Tuning a minibinder against an ant dynein protein

The target is a dynein heavy chain tail domain-containing protein from Myrmicinae, a subfamily of ants, and the sequence used here may be just one domain of it. The binding site is a mostly helical surface with an adjoining loop, where aromatic side chains lie among charged ones.

Target sequence: MAWELHMCLVRYFLRLERLDDKWKELSKKAERSLEGLANRTEQLRHVTNEKIDGAENSIDQETRERLIFKVLMDLEEEIALLSNILMQFNDINQDLKNYLVNLENARNKISLKDKLMQELIKGTSYRPTLELLLQWATESYQFFHNMYLRISDCMKSIDYKTEETVSNLISSFVEEDRGRKYINKILAFTQFLGKENFH

Starting minibinder, 86 residues: SRSLRDLEAKAASPEGREAARKLFEEKQFRRFVLAMDPNATEEEVERLTPDEMIDRFLRLVAEAAASKDSKDELRVAVVHVLDELS

Backbone model:
């Protein structure tokens, strides 16, 4: 039914917009923890590598051990905050997937004999073609899902003593520029789908 | 095309220009400029005044209309802007 497919398209792209807004919010919240992670990892390296010992040993071993413990606790706190952010990002990605599945189910019910369906397929002055809208739905979901997977993999690989794993996690939050531009394009050209007079 | 001439005429009149300024204060219509300009960043677009946004939109539409690239995206953007200005 053309009306059902139209409504699934509208719902998907509205939800995509909400996901993108929430991701920008989550990404902003993550900045403090990522900066803290970088700073505390550097601090841990200095304390454990005994850099001060070479010049003058001014820190006794008991004080050094207490400092190491405090830095490790701070690192675990930053990771816990990032893990919570990743959990929220996963939740909104799963929610968007549900809208994509509903859209795909509606697509599978279409009848090419319906005049309204032919109008939906070809698009209008106000509306992209059905083929383009379906492609955008799949690719926009894939962009955010792949971002989640990349961050999740980096979180699982974290080892505070291996600087590369920390650097990889920090970098995993940086959006791929072409993908960001593509999402911005998709959102711009789908924002008025719900305003169309579709009978 | 007629739609481009209509848009240019609306933006040239004082009343149409004022309506366009209000329109391009809205997130929705600033998104069109961001999407249509391959060199623009989100930060750059946020810094543009409404008048700068209007002039950039008109330039981008004119450039697309002059090229062989006729795109659904361009048509959709122009029609929505014209609807709001009428």
């Amino acid at each position: 039914m053309a009306w059902e497919l139209h409504m699934c398209l509208v719902r998907y792209f509205l939800r995509l917009e909400r996901l993108d807004d929430k991701w920008k919010e989550l990404s902003k919240k993550a900045e403090r923890s990522l900066e803290g992670l970088a700073n505390r990892t550097e601090q841990l390296r200095h304390v454990t590598n005994e850099k001060i010992d070479g010049a003058e040993n001014s820190i006794d071993q008991e004080t050094r051990e207490r400092l190491i413990f405090k830095v490790l606790m701070d690192l675990e706190e930053e990771i816990a905050l990032l893990s919570n952010i990743l959990m929220q990002f996963n939740d909104i990605n799963q929610d968007l997937k549900n809208y994509l599945v509903n859209l795909e189910n509606a697509r599978n019910k279409i009848s090419l004999k319906d005049k309204l369906m032919q109008e939906l397929i070809k698009g209008t002055s106000y509306r992209p073609t059905l083929e383009l809208l379906l492609q955008w739905a799949t690719e926009s979901y894939q962009f955010f899902h792949n971002m989640y997977l990349r961050i999740s993999d980096c979180m699982k690989s974290i080892d505070y003593k291996t600087e590369e794993t920390v650097s990889n996690l920090i970098s995993s939050f940086v959006e791929e520029d072409r993908g960001r531009k593509y999402i911005n394009k998709i959102l711009a050209f789908t924002q008025f789908l719900g305003k169309e007079n579709f009978h | 095309s007629r739609s481009l001439r209509d848009l240019e005429a609306k933006a040239a009149s004082p009343e149409g220009r004022e309506a366009a300024r209000k329109l391009f204060e809205e997130k929705q219509f600033r998104r069109f400029v961001l999407a249509m300009d391959p060199n623009a960043t989100e930060e750059e677009v946020e810094r543009l005044t409404p008048d700068e946004m209007i002039d950039r939109f008109l330039r981008l539409v004119a450039e697309a209309a002059a090229s062989k690239d006729s795109k659904d995206e361009l048509r959709v953007a122009v029609v929505h802007v014209l609807d709001e200005l009428s």

The binder meets this site mainly through helices 3 and 6, which cover the target's Ala188, Phe189 and Phe192 and reach its loop around Tyr126. All structures here are predicted, and every verdict on binding is computed from them rather than measured. Each round mutates the baseline, the best binder so far.

Round 1: what do Arg31→Thr and Val76→Asn do? Arg31, in helix 3, forms a salt bridge with the target's Glu17 and a hydrogen bond to its Gln191. Val76, in helix 6, rests against target residues Tyr126, Arg127 and Phe189.

Result: The design is far less likely to bind, by the model, and the baseline stands. No reliable bound arrangement emerges. Losing a charge pair and putting an amide against aromatic rings could both contribute.

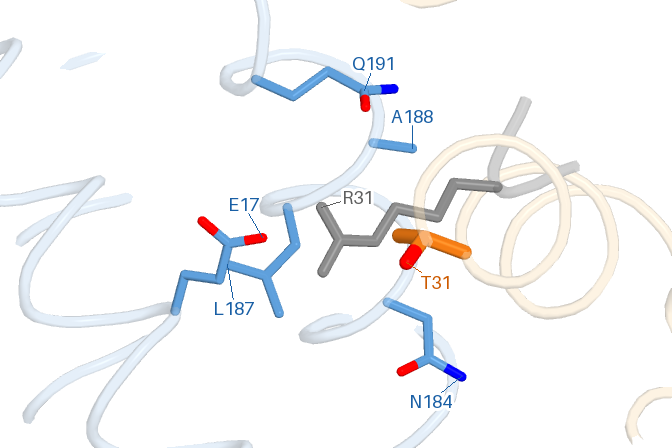
Arg31→Thr near target Glu17 and Gln191, with the old side chain gray, the new one orange and target residues blue. Throughout, dashed lines are the polar contacts of just the one model drawn; the description keeps to bonds found in a majority of the models.

Round 2: how about Val79→Ser and His80→Trp in helix 6? Both original residues lean on the target's Tyr126. His80 also hydrogen-bonds to that tyrosine's backbone and touches target Phe192.

Result: The model rates binding more likely, and both mutations enter the baseline. Ser79 adds a hydrogen bond to the backbone of target Ser125, while Trp80 keeps the histidine's contacts. The extra bond, the broader ring or both may outweigh a lost salt bridge between binder Lys27 and target Asp21.

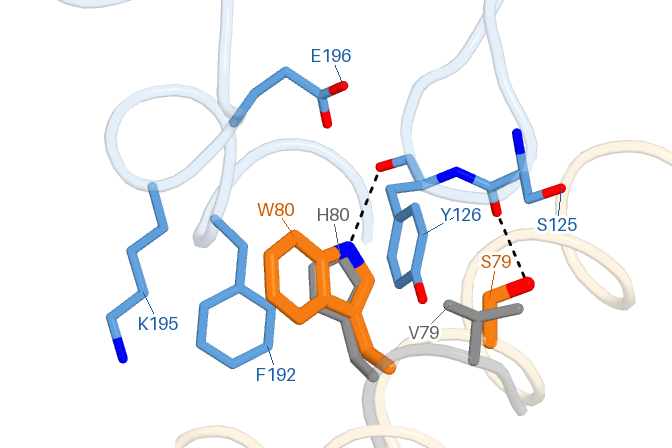
His80→Trp and Val79→Ser beside target Ser125, Tyr126 and Phe192.

Round 3: what happens with Ser79→Val and Trp80→Arg? Ser79 and Trp80 each hydrogen-bond to the target loop's backbone, and Trp80 spans the target's Tyr126 and Phe192.

Result: Predicted binding becomes much less likely, so Ser79 and Trp80 stay. Both backbone bonds disappear, Arg80 touches only target Phe192, and the binder's Val76 and Asp83 lose loop contacts too. The Lys27 salt bridge returns, but holding the loop appears to matter more.

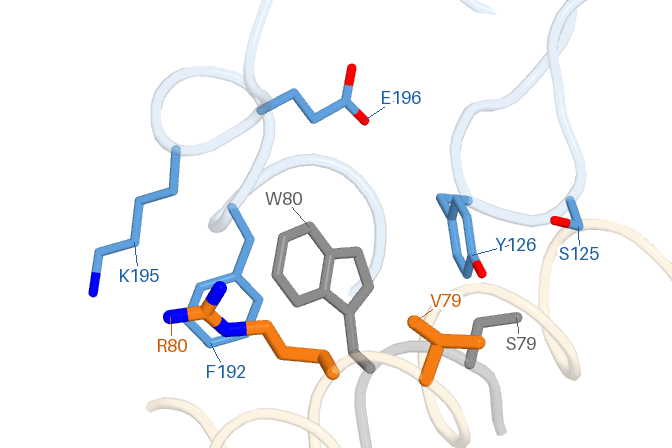
Trp80→Arg and Ser79→Val with target Ser125, Tyr126 and Phe192.

Round 4: how does helix 3 respond to Gln28→Val and Met36→Val? Gln28 lies against the target's Gln191 and Phe192, with a backbone hydrogen bond to the former. Met36 contacts target Phe189.

Result: This variant is far less likely to bind, by the model, and is dropped. Its position on the target is uncertain. Valine is short and branches near the backbone, so it may reach less far and suit the helix poorly.

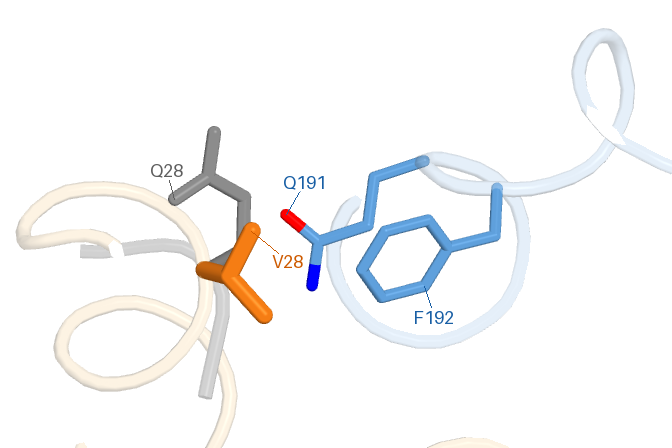
Gln28→Val next to target Gln191 and Phe192.

Round 5: what follows from Phe29→Ala and Glu73→Asn? Phe29, in helix 3, meets the target's Phe192. Glu73, in helix 6, touches target Phe189 and forms a salt bridge with target Lys185.

Result: The modelled chance of binding falls steeply, leaving the baseline unchanged. No convincing complex is predicted, plausibly because an aromatic contact and a charge pair go at once.

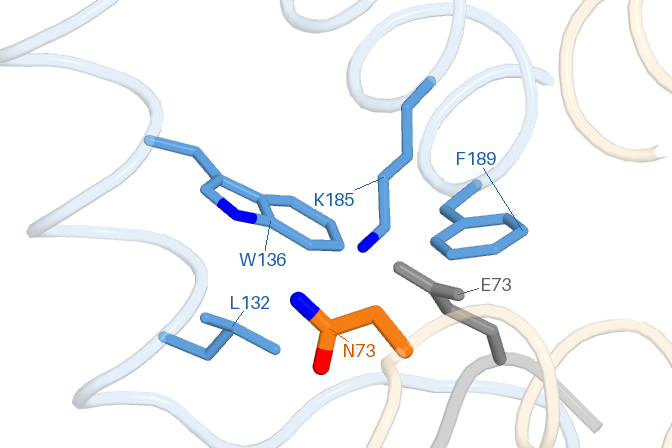
Glu73→Asn among target Leu132, Trp136, Lys185 and Phe189.

Round 6: what about two leucines, Phe32→Leu and Glu73→Leu? Phe32, in helix 3, covers the target's Ala188, Phe189 and Phe192, while Glu73 pairs with its Lys185.

Result: Binding is less likely, by the model, and neither leucine is kept. Leu73 finds hydrophobic company in target Pro128, Leu132, Trp136 and Phe189 but gives up the salt bridge. Leu32 misses target Phe192, and binder Asp83 loses its hydrogen bond to target Tyr126. The added packing apparently cannot cover these losses.

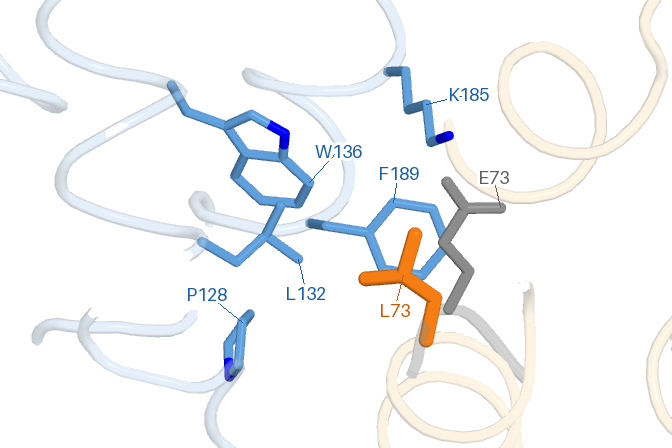
Glu73→Leu with target Pro128, Leu132, Trp136, Lys185 and Phe189.

Round 7: where do Phe32→Thr and Ser79→Asn lead? Phe32 sits on the target's Phe189 and Phe192, and Ser79 bonds to the backbone of its Ser125.

Result: The model finds binding far less likely, so the baseline holds. It cannot place the binder with confidence. Threonine probably covers too little hydrophobic surface, and asparagine may not fit where serine does.

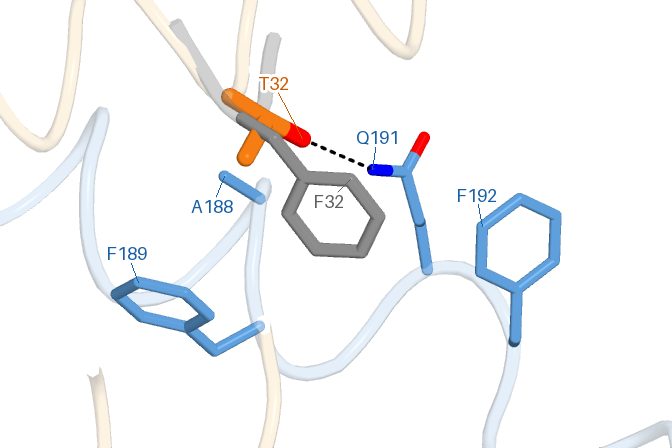
Phe32→Thr facing target Ala188, Phe189 and Phe192.

Round 8: what is the effect of Ala35→Gly and Arg75→Phe? Ala35, in helix 3, contacts the target's Lys185 and Phe189. Arg75, in helix 6, touches target Ser125 and hydrogen-bonds to the backbone of target Thr124.

Result: The design is more likely to bind, by the model, and becomes the baseline. Gly35 only grazes target Asn184, Lys185 and Ala188, and Phe75 just brushes target Ser125. Binder Glu73 gains contact with target Leu132. The helices may settle differently, but the contacts do not clearly explain the gain.

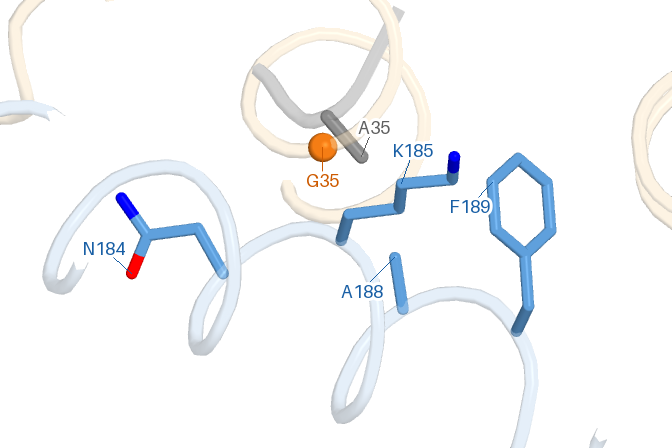
Ala35→Gly near target Asn184, Lys185, Ala188 and Phe189.

Round 9: how do Phe29→His and Phe32→Leu fare? Both binder rings touch the target's Phe192, and Phe32 also reaches its Ala188 and Phe189.

Result: The predicted likelihood of binding drops sharply, and both phenylalanines stay. His29 makes no consistent target contact, Leu32 misses target Phe189, and binder Trp80 loses its hydrogen bond to the loop. As in round 6, leucine reaches only one of the two target rings, suggesting it is too small to span them.

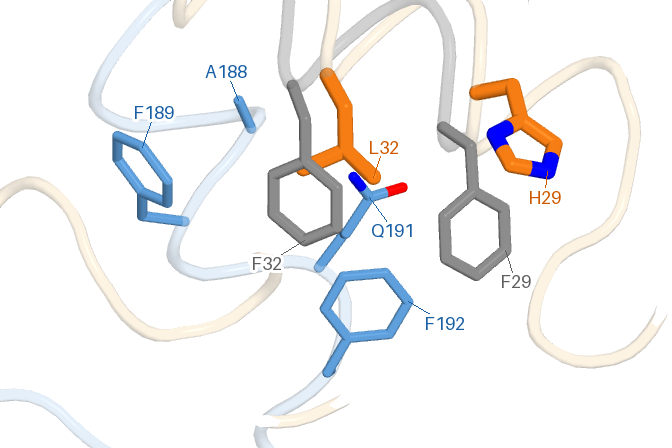
Phe32→Leu and Phe29→His opposite target Ala188, Phe189 and Phe192.

Round 10: what comes of Leu34→Ile and Phe75→Trp? Leu34, in helix 3, rests on the target's Asn184, while Phe75 has only glancing contact with its Ser125.

Result: Binding is more likely in the model, and both mutations carry forward. Ile34 still meets target Asn184 and Trp75 still skims target Ser125, so the contacts leave the improvement unexplained.

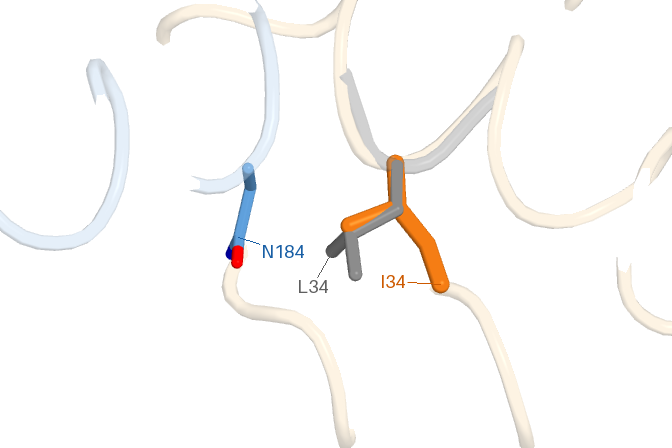
Leu34→Ile alongside target Asn184.

Round 11: what changes with Gly35→Ala and Asn39→Gln? Gly35 lies just within reach of the target's Asn184, Lys185 and Ala188. Asn39, in a binder loop, lightly touches target Lys181.

Result: The variant is less likely to bind, by the model, and is set aside. Ala35 presses on target Lys185, Gln39 has no stable partner, and the binder's Ile34 and Met36 lose their contacts with target Asn184 and Phe189. Even a methyl group may prop helix 3 away, which fits round 8, though neither round isolates it.

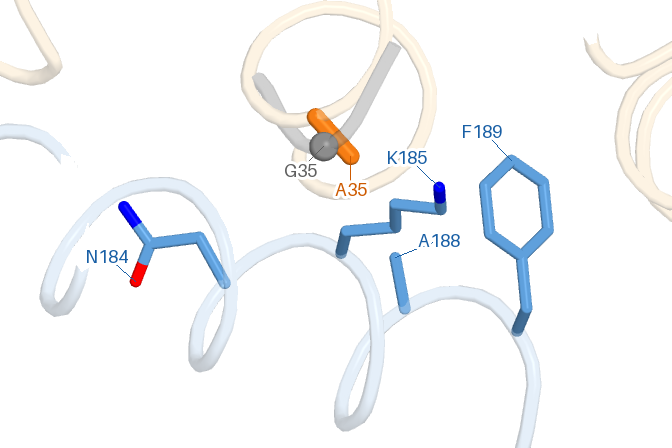
Gly35→Ala beside target Asn184, Lys185 and Phe189.

Round 12: and Gly35→Gln with Glu84→Gln? Gly35 has no side chain to point at the target's Lys185, and Glu84, in helix 6, hardly reaches its Lys195.

Result: By the model, binding is much less likely, and the baseline remains. There is no dependable complex to inspect, but crowding at position 35 would agree with the alanine comparisons. Losing a negative charge near the target's Lys195 could also matter.

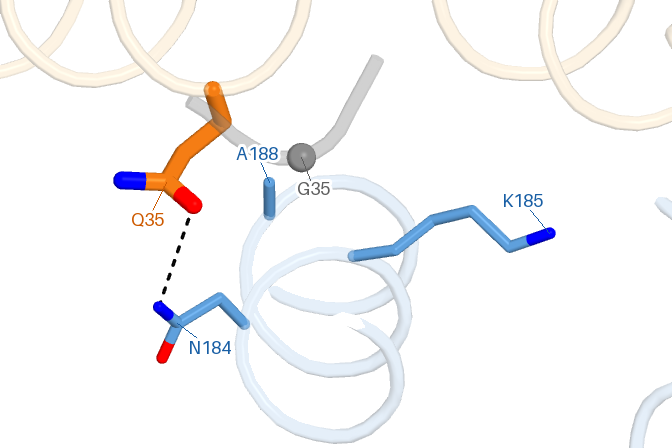
Gly35→Gln with target Asn184, Lys185 and Ala188.

Round 13: what do Leu74→Met and Asp83→Tyr bring to helix 6? Leu74 sits against the target's Phe189, and Asp83 both touches and hydrogen-bonds to its Tyr126.

Result: The pair makes predicted binding less likely and is not retained. Met74 scarcely meets target Phe189, while Tyr83 contacts target Tyr126 without the hydrogen bond. Either loss could be responsible, despite added packing between binder Arg31 and target Glu17.

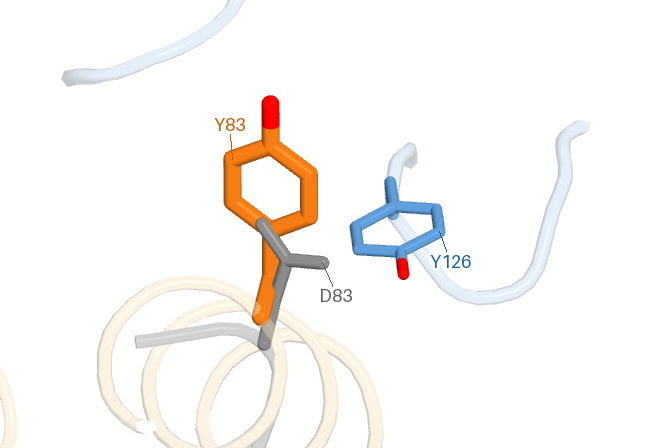
Asp83→Tyr next to target Tyr126.

Round 14: how do Arg31→Pro and Ala77→Tyr play out? Arg31 pairs with the target's Glu17 and lies along its Leu187 and Ala188. Ala77, in helix 6, contacts target Phe189.

Result: The model judges this design far less likely to bind, and it is discarded. No trustworthy placement is found. Proline removes the charge and may distort helix 3, while tyrosine may overfill the alanine's space.

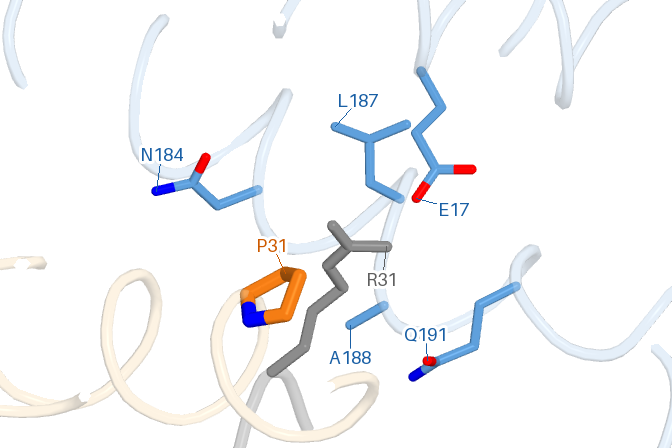
Arg31→Pro near target Glu17, Leu187 and Ala188.

Round 15: what about Gln28→Leu and Ala77→Arg? Gln28 meets the target's Gln191 and Phe192, and Ala77 faces its Phe189.

Result: The computed prospect of binding is far lower, so neither mutation is adopted. The bound arrangement is again unresolved. A long, charged arginine probably fits poorly against the target's ring, though losing Gln28 may count as well.

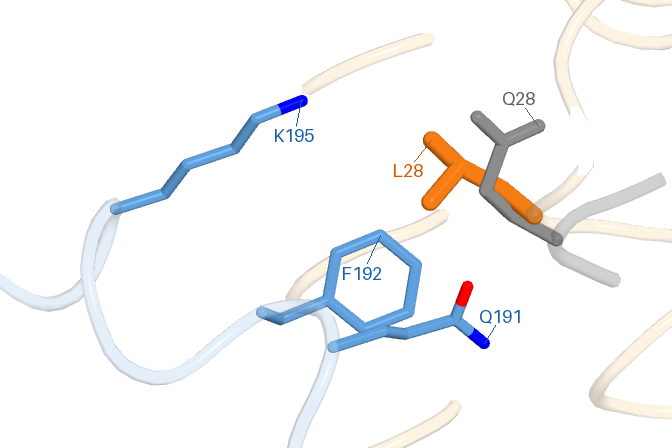
Gln28→Leu beside target Gln191, Phe192 and Lys195.

The best design overall is the baseline from round 10, carrying Leu34→Ile, Ala35→Gly, Arg75→Trp, Val79→Ser and His80→Trp. By the model, it is far more likely to bind than the starting design, and its interface is predicted with confidence.

Final sequence: SRSLRDLEAKAASPEGREAARKLFEEKQFRRFVIGMDPNATEEEVERLTPDEMIDRFLRLVAEAAASKDSKDELWVAVSWVLDELS

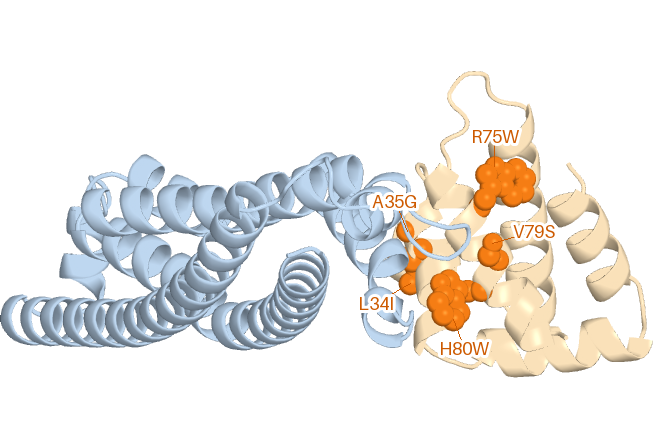
The whole final complex, with the target pale blue, the binder pale orange and side chains that differ from the start as orange spheres.

So what does this target want? The mutations all come in pairs, so preferences at single positions are inferences. Over the target's Phe189 and Phe192, the predictions favor a hydrophobic binder face: aromatic Phe29 and Phe32, supported by Met36, Leu74 and a small Ala77, with Gln28 alongside. At the target's Tyr126 loop, they favor packing from binder Val76 and hydrogen bonds from a small Ser79, a broad Trp80 and an acidic Asp83.

Around that core, the favored design keeps salt bridges from binder Arg31, Glu42 and Glu73 to target Glu17, Lys24 and Lys185, respectively, and has glycine at binder position 35. Its Ile34 and Trp75 have no clear structural explanation. The predictions argue against shrinking the binder's central aromatic rings, adding bulk at 35 or 77, removing the charges at 31 or 73, and giving up the hydrogen bonds to the target's Ser125 and Tyr126.